Target, the bacterial ATP-dependent Clp protease adaptor ClpS: MSSHTIEKPRTGPPGGGLGGQWRVIVRNDDHNTFDGVAHALARYIPGINVDRGLQFADQIHRCGLAIVWSGHQEAAELYWDQLHGAGLTMAPLEQG

Starting binder, a nanobody (VHH): EVQLVESGGGLVQPGGSLTLSCAASGFTVRTNIMAWYRQAPGKKRELVAYILGEGLTAYMDSVKGRFTISRDNAKNSVYLQMNSLRAEDTAVYYCAKVPLRIGDIDATDNAYWGQGTLVTVSS

A model of the two together, with the target as the first chain:
């Protein structure tokens, strides 16, 4: 099973636990290339082409991380799992 | 076959300007990360500037504001405009196709290099 467990408890308003968007965050590492990051993002994250993926790779290099997608929990979990499986270094999912 | 041919080097006085050109063949510059490196006598080759697919650029600190990397996708070429040149800019300049690593931008394994073009800044 290629699923992952949500590490953060939901902290949104009572009555639904839907207080914010879930953020998919990629972190810097010592083995991925700009092109590798860009192609993984373009493959799995809707609305990202390779050029935008290169911009994210540059941000990860300069800033140590980038939020590459945010939205509802089920999609965030899918994208997190796909990017992790592609070899990217992922931060735990967090609700924003 | 990947080829990179640098040109435009020469002798220039301090404060002067020079434009380096890099003609690429065997691949498309638009879809690749391209960089300029330089190597001064007795020193290691060092990254000067790079340009990404949509034109995002970065520079080493000592050349920021003086050098501009650009490309012309129709000519499959990359350029380095060098202004306000100083003696410390004297070096052989190399155009490169590099697989930049997000964690170590100075790593150059698997890079393709031109033969270089000499820039001499002297009065």
């Amino acid at each position: 099973m290629s699923s992952h467990t949500i590490e953060k408890p939901r902290t949104g308003p009572p009555g639904g636990g839907l207080g914010g968007q879930w953020r998919v965050i990629v972190r810097n590492d010592d083995h991925n290339t700009f092109d590798g990051v860009a192609h993984a993002l373009a493959r799995y994250i809707p609305g990202i082409n390779v050029d935008r993926g290169l911009q994210f790779a540059d941000q990860i290099h300069r800033c140590g991380l980038a939020i590459v997608w945010s939205g509802h929990q089920e999609a965030a979990e899918l994208y997190w799992d796909q990017l992790h499986g592609a070899g990217l270094t992922m931060a735990p999912l967090e609700q924003g | 076959e990947v080829q990179l041919v640098e040109s435009g080097g020469g002798l220039v006085q301090p404060g002067g300007s020079l434009t380096l050109s890099c003609a690429a063949s065997g691949f498309t510059v638009r879809t690749n990360i391209m960089a300029w490196y330089r190597q001064a006598p007795g020193k290691k080759r060092e990254l000067v500037a790079y340009i990404l697919g949509e034109g995002l650029t970065a520079y080493m600190d000592s050349v920021k504001g003086r050098f501009t990397i650009s490309r012309d996708n129709a000519k499959n070429s990359v350029y380095l405009q060098m202004n306000s040149l100083r003696a410390e800019d004297t070096a052989v300049y190399y155009c490169a196709k590099v697989p930049l690593r997000i964690g170590d931008i100075d790593a150059t394994d698997n890079a393709y290099w031109g033969q270089g073009t000499l820039v001499t800044v002297s009065s």

The site on ClpS includes a loop stretch (Asn28, Asp29, Asn32), the neighboring helical residues Phe34 and Val37, and a helical face running from Asp51 to His61. In the starting nanobody, CDR3 lies along the loop and reaches ClpS Phe34 and His61. CDR1 also meets Phe34, while CDR2 spans that residue and target Asp51, Leu54 and Asp58.

Residues are numbered sequentially along each chain, not by an antibody scheme. All structures and binding effects here are computational predictions, with no experimental measurement behind them. Each design is built from and compared with the current lead, initially the starting nanobody.

Q: What happens with Gly53Glu and Leu56Arg in CDR2, plus Gly103Ala in CDR3?

A: The design is predicted to impair binding severely. Binder Gly53 and Leu56 only graze the target helix, while Gly103 shares a backbone hydrogen bond with ClpS Asp29. The variant cannot be placed reliably. Replacing glycines may strain the loops, but no single substitution can be blamed.

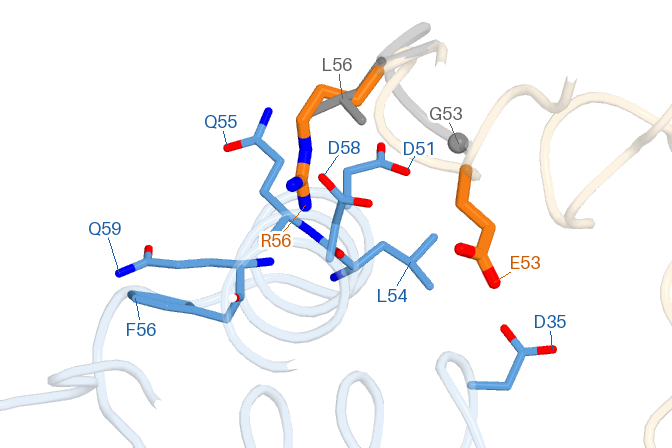
Leu56Arg and Gly53Glu are overlaid on the earlier pose, with old side chains gray, new ones orange, and target residues including Asp51, Gln55 and Asp58 blue. Only one of the repeated predictions is pictured each time, with dashes for its possible hydrogen bonds; the text follows the consensus of the predictions, so the two can differ.

Q: How does CDR3 respond to Leu100Trp, Ile102Leu and Ile105Glu?

A: These are predicted to be strongly deleterious. In the lead, Leu100 and Ile102 both rest against ClpS Phe34, and Ile105 against ClpS His61. No dependable complex emerges for the variant, perhaps because a bulky ring and a charge replace aliphatic contacts.

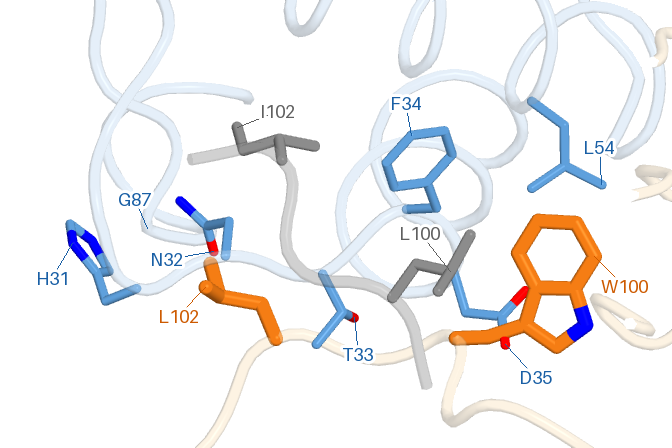
Ile102Leu and Leu100Trp are laid onto the earlier pose near target Asn32, Thr33 and Phe34.

Q: What does Thr108Asp in CDR3 do alone?

A: It is predicted to impair binding greatly. Binder Thr108 has no lasting contact with ClpS, yet the variant's placement becomes uncertain. The contacts do not explain this.

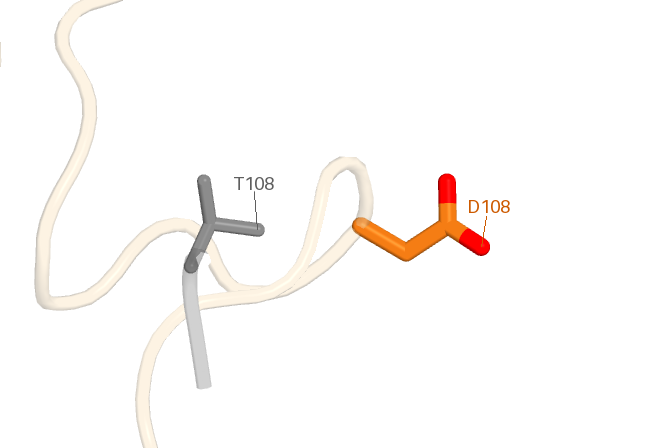
Thr108Asp is overlaid on the earlier pose, with no target residue close enough to draw.

Q: What follows from Tyr50Val and Gly53His in CDR2 with Ile102Arg in CDR3?

A: A strongly deleterious effect is predicted. Valine cannot make the hydrogen bond from binder Tyr50 to ClpS Asp58, and arginine puts a charge where Ile102 meets nonpolar target Phe34 and Val37. Either could matter, though the new arrangement is too uncertain to tell.

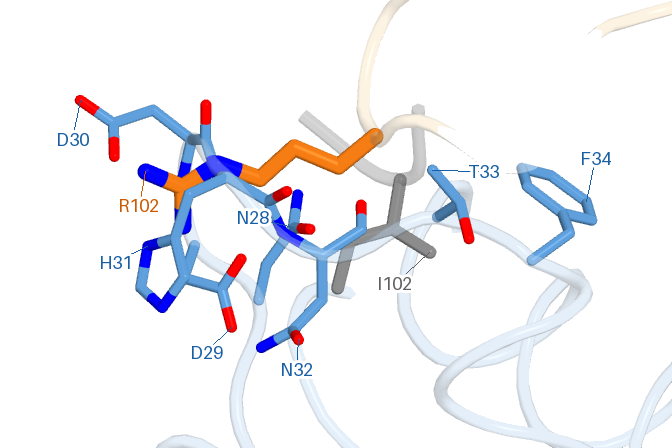
Ile102Arg is superimposed on the earlier pose beside target Asn28, Asp29, Asn32 and Phe34.

Q: How do Gly55Asp in CDR2 and Pro99Gln and Thr108Asp in CDR3 fare together?

A: They are predicted to improve binding, and all three carry forward into the current lead. Binder positions 55 and 108 have no steady contact before or after, while position 99 trades a faint contact with ClpS Thr33 for one with Asp35. Elsewhere, binder Arg30 gains a salt bridge to ClpS Asp51, suggesting an indirect benefit. Thr108Asp fares badly alone, so its effect appears to depend on context.

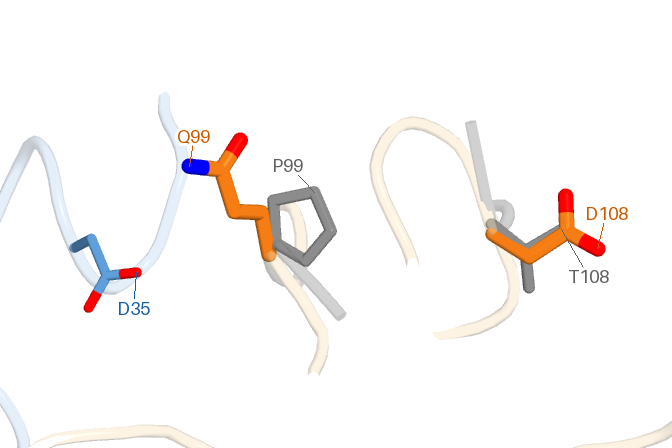
Pro99Gln and Thr108Asp are shown with target Asp35.

Q: What about Ile33Arg in CDR1 with Arg101His and Gly103Ala in CDR3?

A: This design is predicted to impair binding sharply. The lead's Ile33 sits against ClpS Phe34 and Leu54, a nonpolar patch probably ill suited to arginine. Binder Arg101 skims the target loop and Gly103 hydrogen-bonds to it. Their replacements' contacts cannot be assigned reliably.

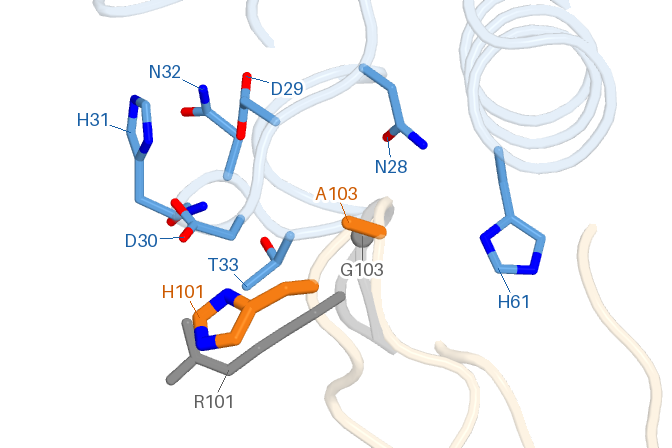
Arg101His and Gly103Ala appear beside target Asn28 through Thr33 and His61.

Q: What is the effect of Arg30Leu and Ile33Leu in CDR1 with Leu52Tyr in CDR2?

A: The combination is predicted to be highly deleterious. Leucine cannot keep Arg30's salt bridge to ClpS Asp51, and the other substitutions reshape two side chains covering target Phe34 and Leu54. Both are plausible causes, but no trustworthy binding arrangement results.

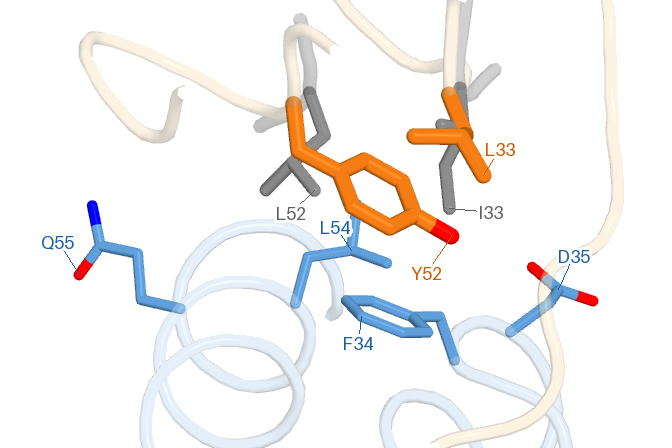
Leu52Tyr and Ile33Leu are shown near target Phe34 and Leu54.

Q: How does the single CDR3 substitution Leu100Gln fare?

A: It is predicted to impair binding severely. Binder Leu100 both packs against ClpS Phe34 and shares a backbone hydrogen bond with it, whereas the variant has no well-defined placement. Glutamine retains the backbone groups, so the loss probably reflects its polar side chain.

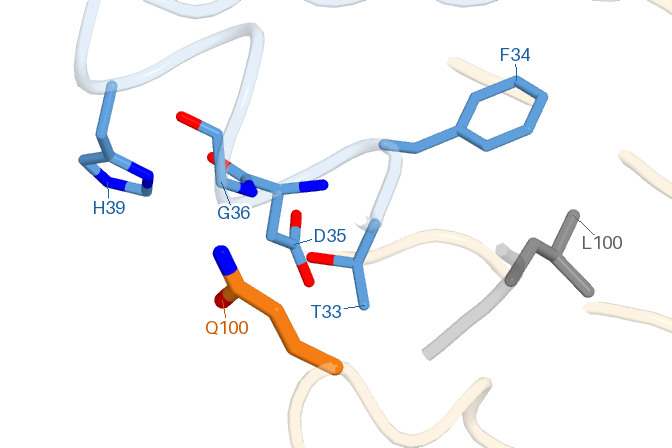
Leu100Gln is laid onto the earlier pose near target Thr33, Phe34 and Asp35.

Q: What comes of Arg30Gly and Ile33Val in CDR1 with Ile102Leu in CDR3?

A: Together they are predicted to be strongly deleterious. The salt bridge to ClpS Asp51 disappears, as does binder Glu54's packing there. The smaller Val33 loses target Phe34 and only brushes Asp35 and Leu54. Binder Leu102 reaches target Ala57 and Ile60 but gives up contact with Asp29 and a hydrogen bond to Asn28. The gains apparently fail to offset the losses.

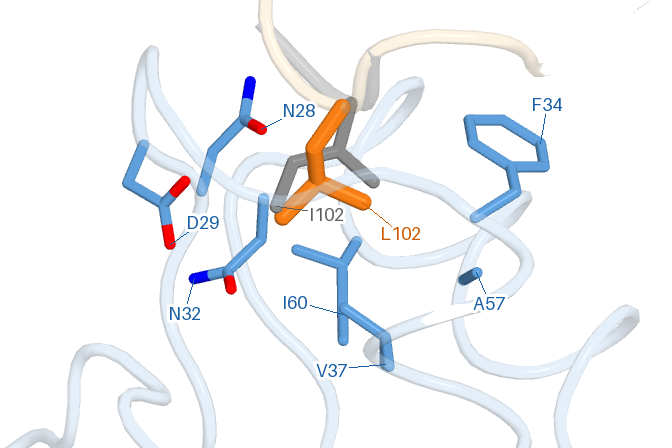
Ile102Leu is shown among target Asn28, Phe34, Val37, Ala57 and Ile60.

Q: What does Leu52Ile in CDR2 do?

A: It is predicted to impair binding. Isoleucine still contacts ClpS Phe34 and Leu54, but binder Arg30 loses its salt bridge to target Asp51. Branching closer to the backbone may shift the neighboring loop.

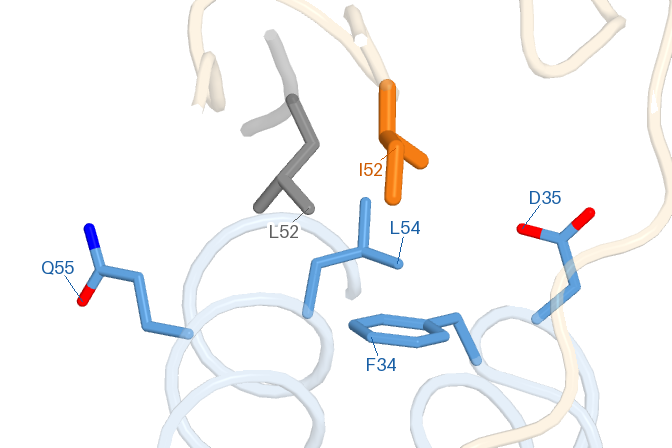
Leu52Ile appears with target Phe34, Asp35, Leu54 and Gln55.

Q: And the CDR2 charge reversal Glu54Arg?

A: This is predicted to be highly deleterious. Binder Glu54 lies against ClpS Asp51 despite their like charges, yet Arg54 makes only slight contact and forms no salt bridge. Lost packing, or repulsion from binder Arg30, may outweigh the better charge match.

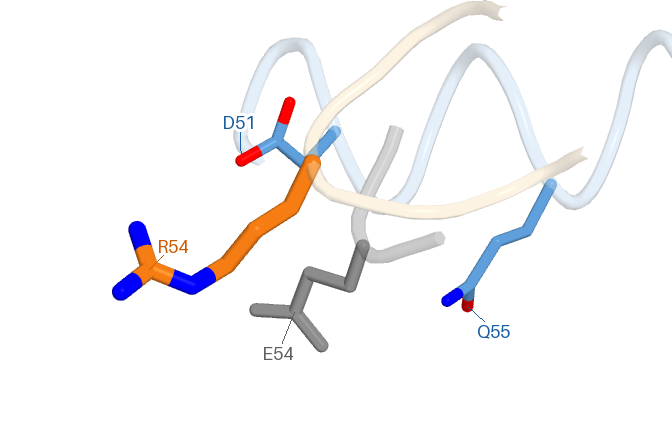
Glu54Arg is shown beside target Asp51 and Gln55.

Q: How do Arg30Gly, Leu52Ile and Ile102Leu, one in each CDR, combine?

A: The design is predicted to be deleterious. Binder positions 30 and 54 lose their contacts with ClpS Asp51, while Ile52 stays against target Phe34 and Leu54. Leu102 again exchanges target Asp29 and the Asn28 hydrogen bond for Ala57 and Ile60. The penalty is milder than with Ile33Val in place of Leu52Ile, suggesting that shortening Ile33 costs more here.

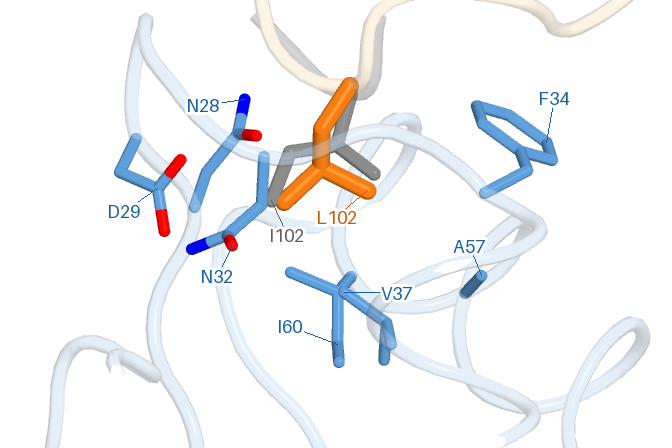
Ile102Leu appears with target Asp29, Phe34, Val37, Ala57 and Ile60.

Q: What happens with Val98Asn near the start of CDR3?

A: It is predicted to impair binding greatly. Val98's light contact with ClpS Asp35 goes, and binder Leu52 no longer packs against target Phe34. A polar amide here may disturb how the binder's loops sit together.

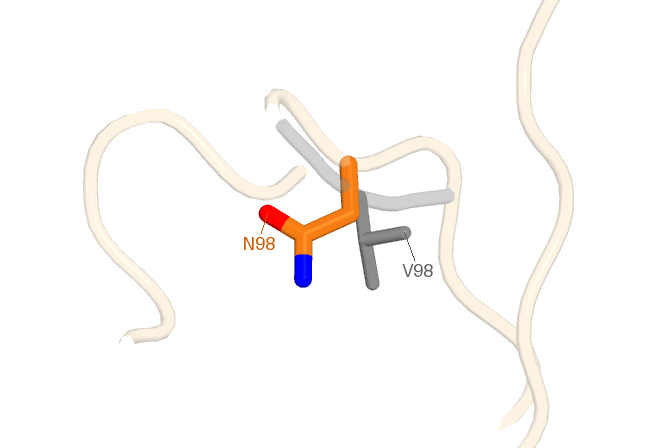
Val98Asn is shown with no target residue near enough to draw.

Q: What results from Arg30Lys in CDR1 with Leu100Trp and Ile102His in CDR3?

A: The predicted effect is strongly deleterious. Lysine preserves the charge that pairs with ClpS Asp51, but two aliphatic side chains beside target Phe34 become rings. They may fit poorly, although the modelled complex is too uncertain to show it.

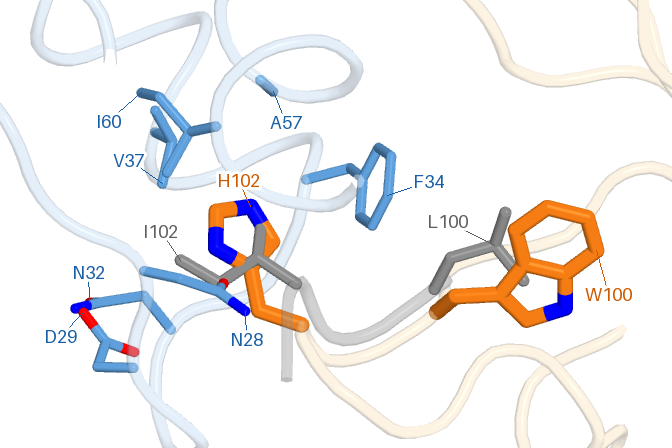
Ile102His and Leu100Trp are shown near target Asn32, Phe34 and Val37.

Q: How about Gly53Arg and Leu56Asn in CDR2 with Ile102Met in CDR3?

A: This set is predicted to impair binding severely. In the current lead, Leu56 rests on ClpS Gln55 and Asp58, Gly53 grazes the same helix, and Ile102 meets target Phe34 and Val37. The variant's contacts are unresolved, and methionine's own effect cannot be separated from the CDR2 changes.

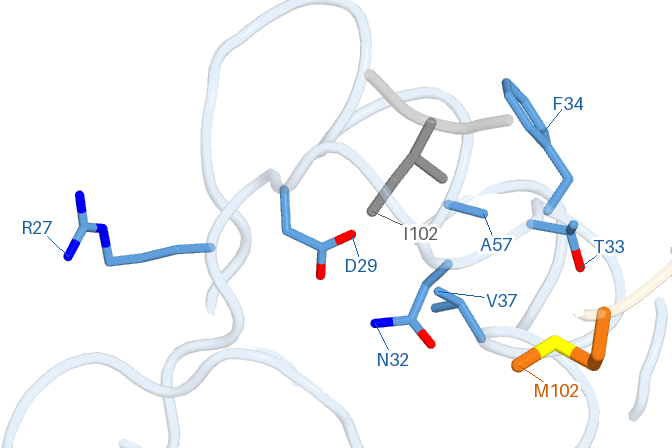
Ile102Met is overlaid on the earlier pose near target Asn32, Phe34, Val37 and Ala57.

Q: What does Val98Ala in CDR3 do?

A: It is predicted to be strongly beneficial, and this design becomes the current lead. Alanine keeps the light contact with ClpS Asp35, while binder Leu52 extends its packing to target Gln55. Given the opposite result with asparagine, a small nonpolar side chain may let the loops settle more favorably.

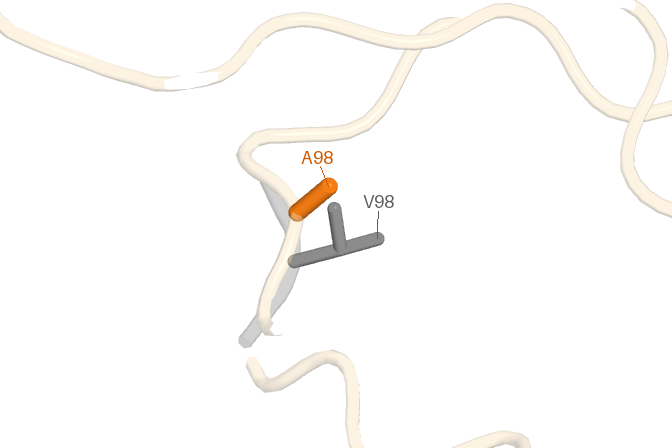
Val98Ala is shown with no target residue close enough to draw.

Q: How does CDR3 respond to Ile102Tyr, Gly103Asp and Ile105His?

A: These are predicted to impair binding sharply. The lead's Ile102 and Gly103 hydrogen-bond through their backbones to the ClpS loop, and Ile105 lies against target His61. No reliable placement remains. Tyrosine may be too large, and Asp103 may repel target Asp29.

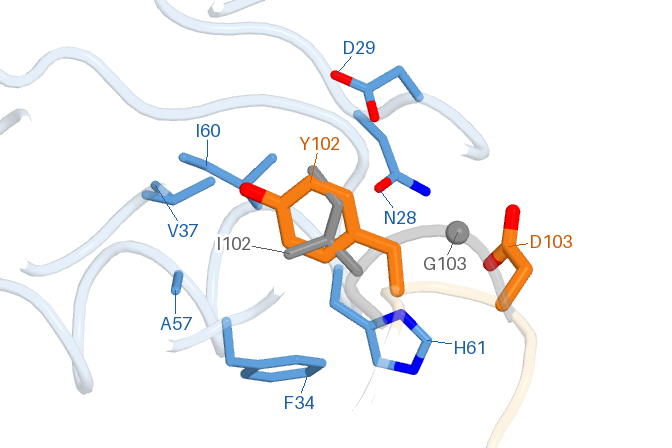
Ile102Tyr and Gly103Asp appear with target Asn28, Asp29, Phe34 and His61.

Q: What follows from Ile33Glu, Leu56Phe and Ile102Val, one in each CDR?

A: The design is predicted to be highly deleterious. It puts a charge where Ile33 meets ClpS Phe34 and Leu54, enlarges the side chain over target Gln55 and Asp58, and shortens the one reaching target Val37. Any of these could contribute, and the new contacts are uncertain.

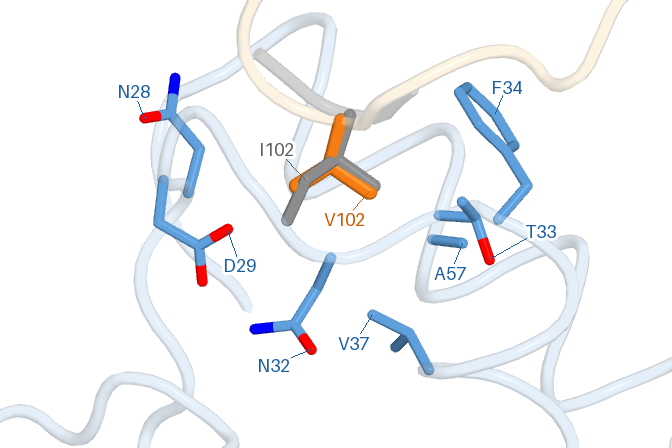
Ile102Val is shown among target Asn28, Asn32, Phe34 and Val37.

The best design overall carries Gly55Asp, Val98Ala, Pro99Gln and Thr108Asp, which together are predicted to improve binding greatly over the start.

Its sequence: EVQLVESGGGLVQPGGSLTLSCAASGFTVRTNIMAWYRQAPGKKRELVAYILGEDLTAYMDSVKGRFTISRDNAKNSVYLQMNSLRAEDTAVYYCAKAQLRIGDIDADDNAYWGQGTLVTVSS

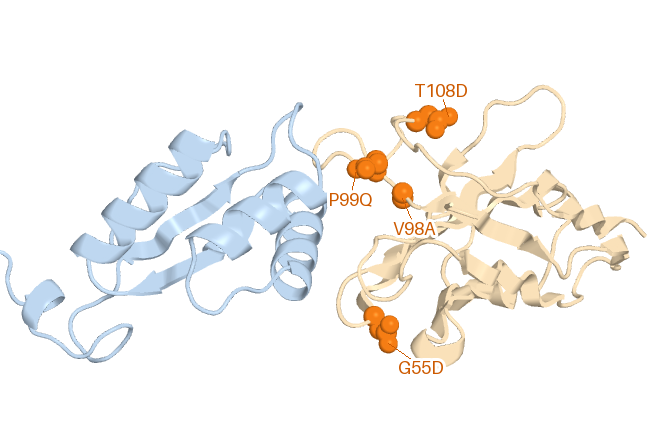
The whole final complex shows ClpS in pale blue and the nanobody in pale orange, with side chains that differ from the start as orange spheres.

Against ClpS, the predictions favor aliphatic side chains around target Phe34 and Leu54, supplied by binder Ile33, Leu52, Leu100 and Ile102. Single substitutions support leucine at 52 and 100, while the case for the two isoleucines rests on combined changes. The favored interface also keeps backbone hydrogen bonds from binder Leu100, Ile102 and Gly103 to the target loop and Phe34. Along the target helix, binder Arg30 pairs with Asp51, Glu54 lies against that same residue, Tyr50 hydrogen-bonds to Asp58, and Leu56 and Ile105 add packing. At binder position 98, small, nonpolar alanine is preferred.

The predictions disfavor polar amides at binder positions 98 and 100, arginine at 54, and designs that lose the Arg30 salt bridge. They also disfavor combinations that bring charges or rings into the aliphatic cluster or replace binder Gly53 or Gly103.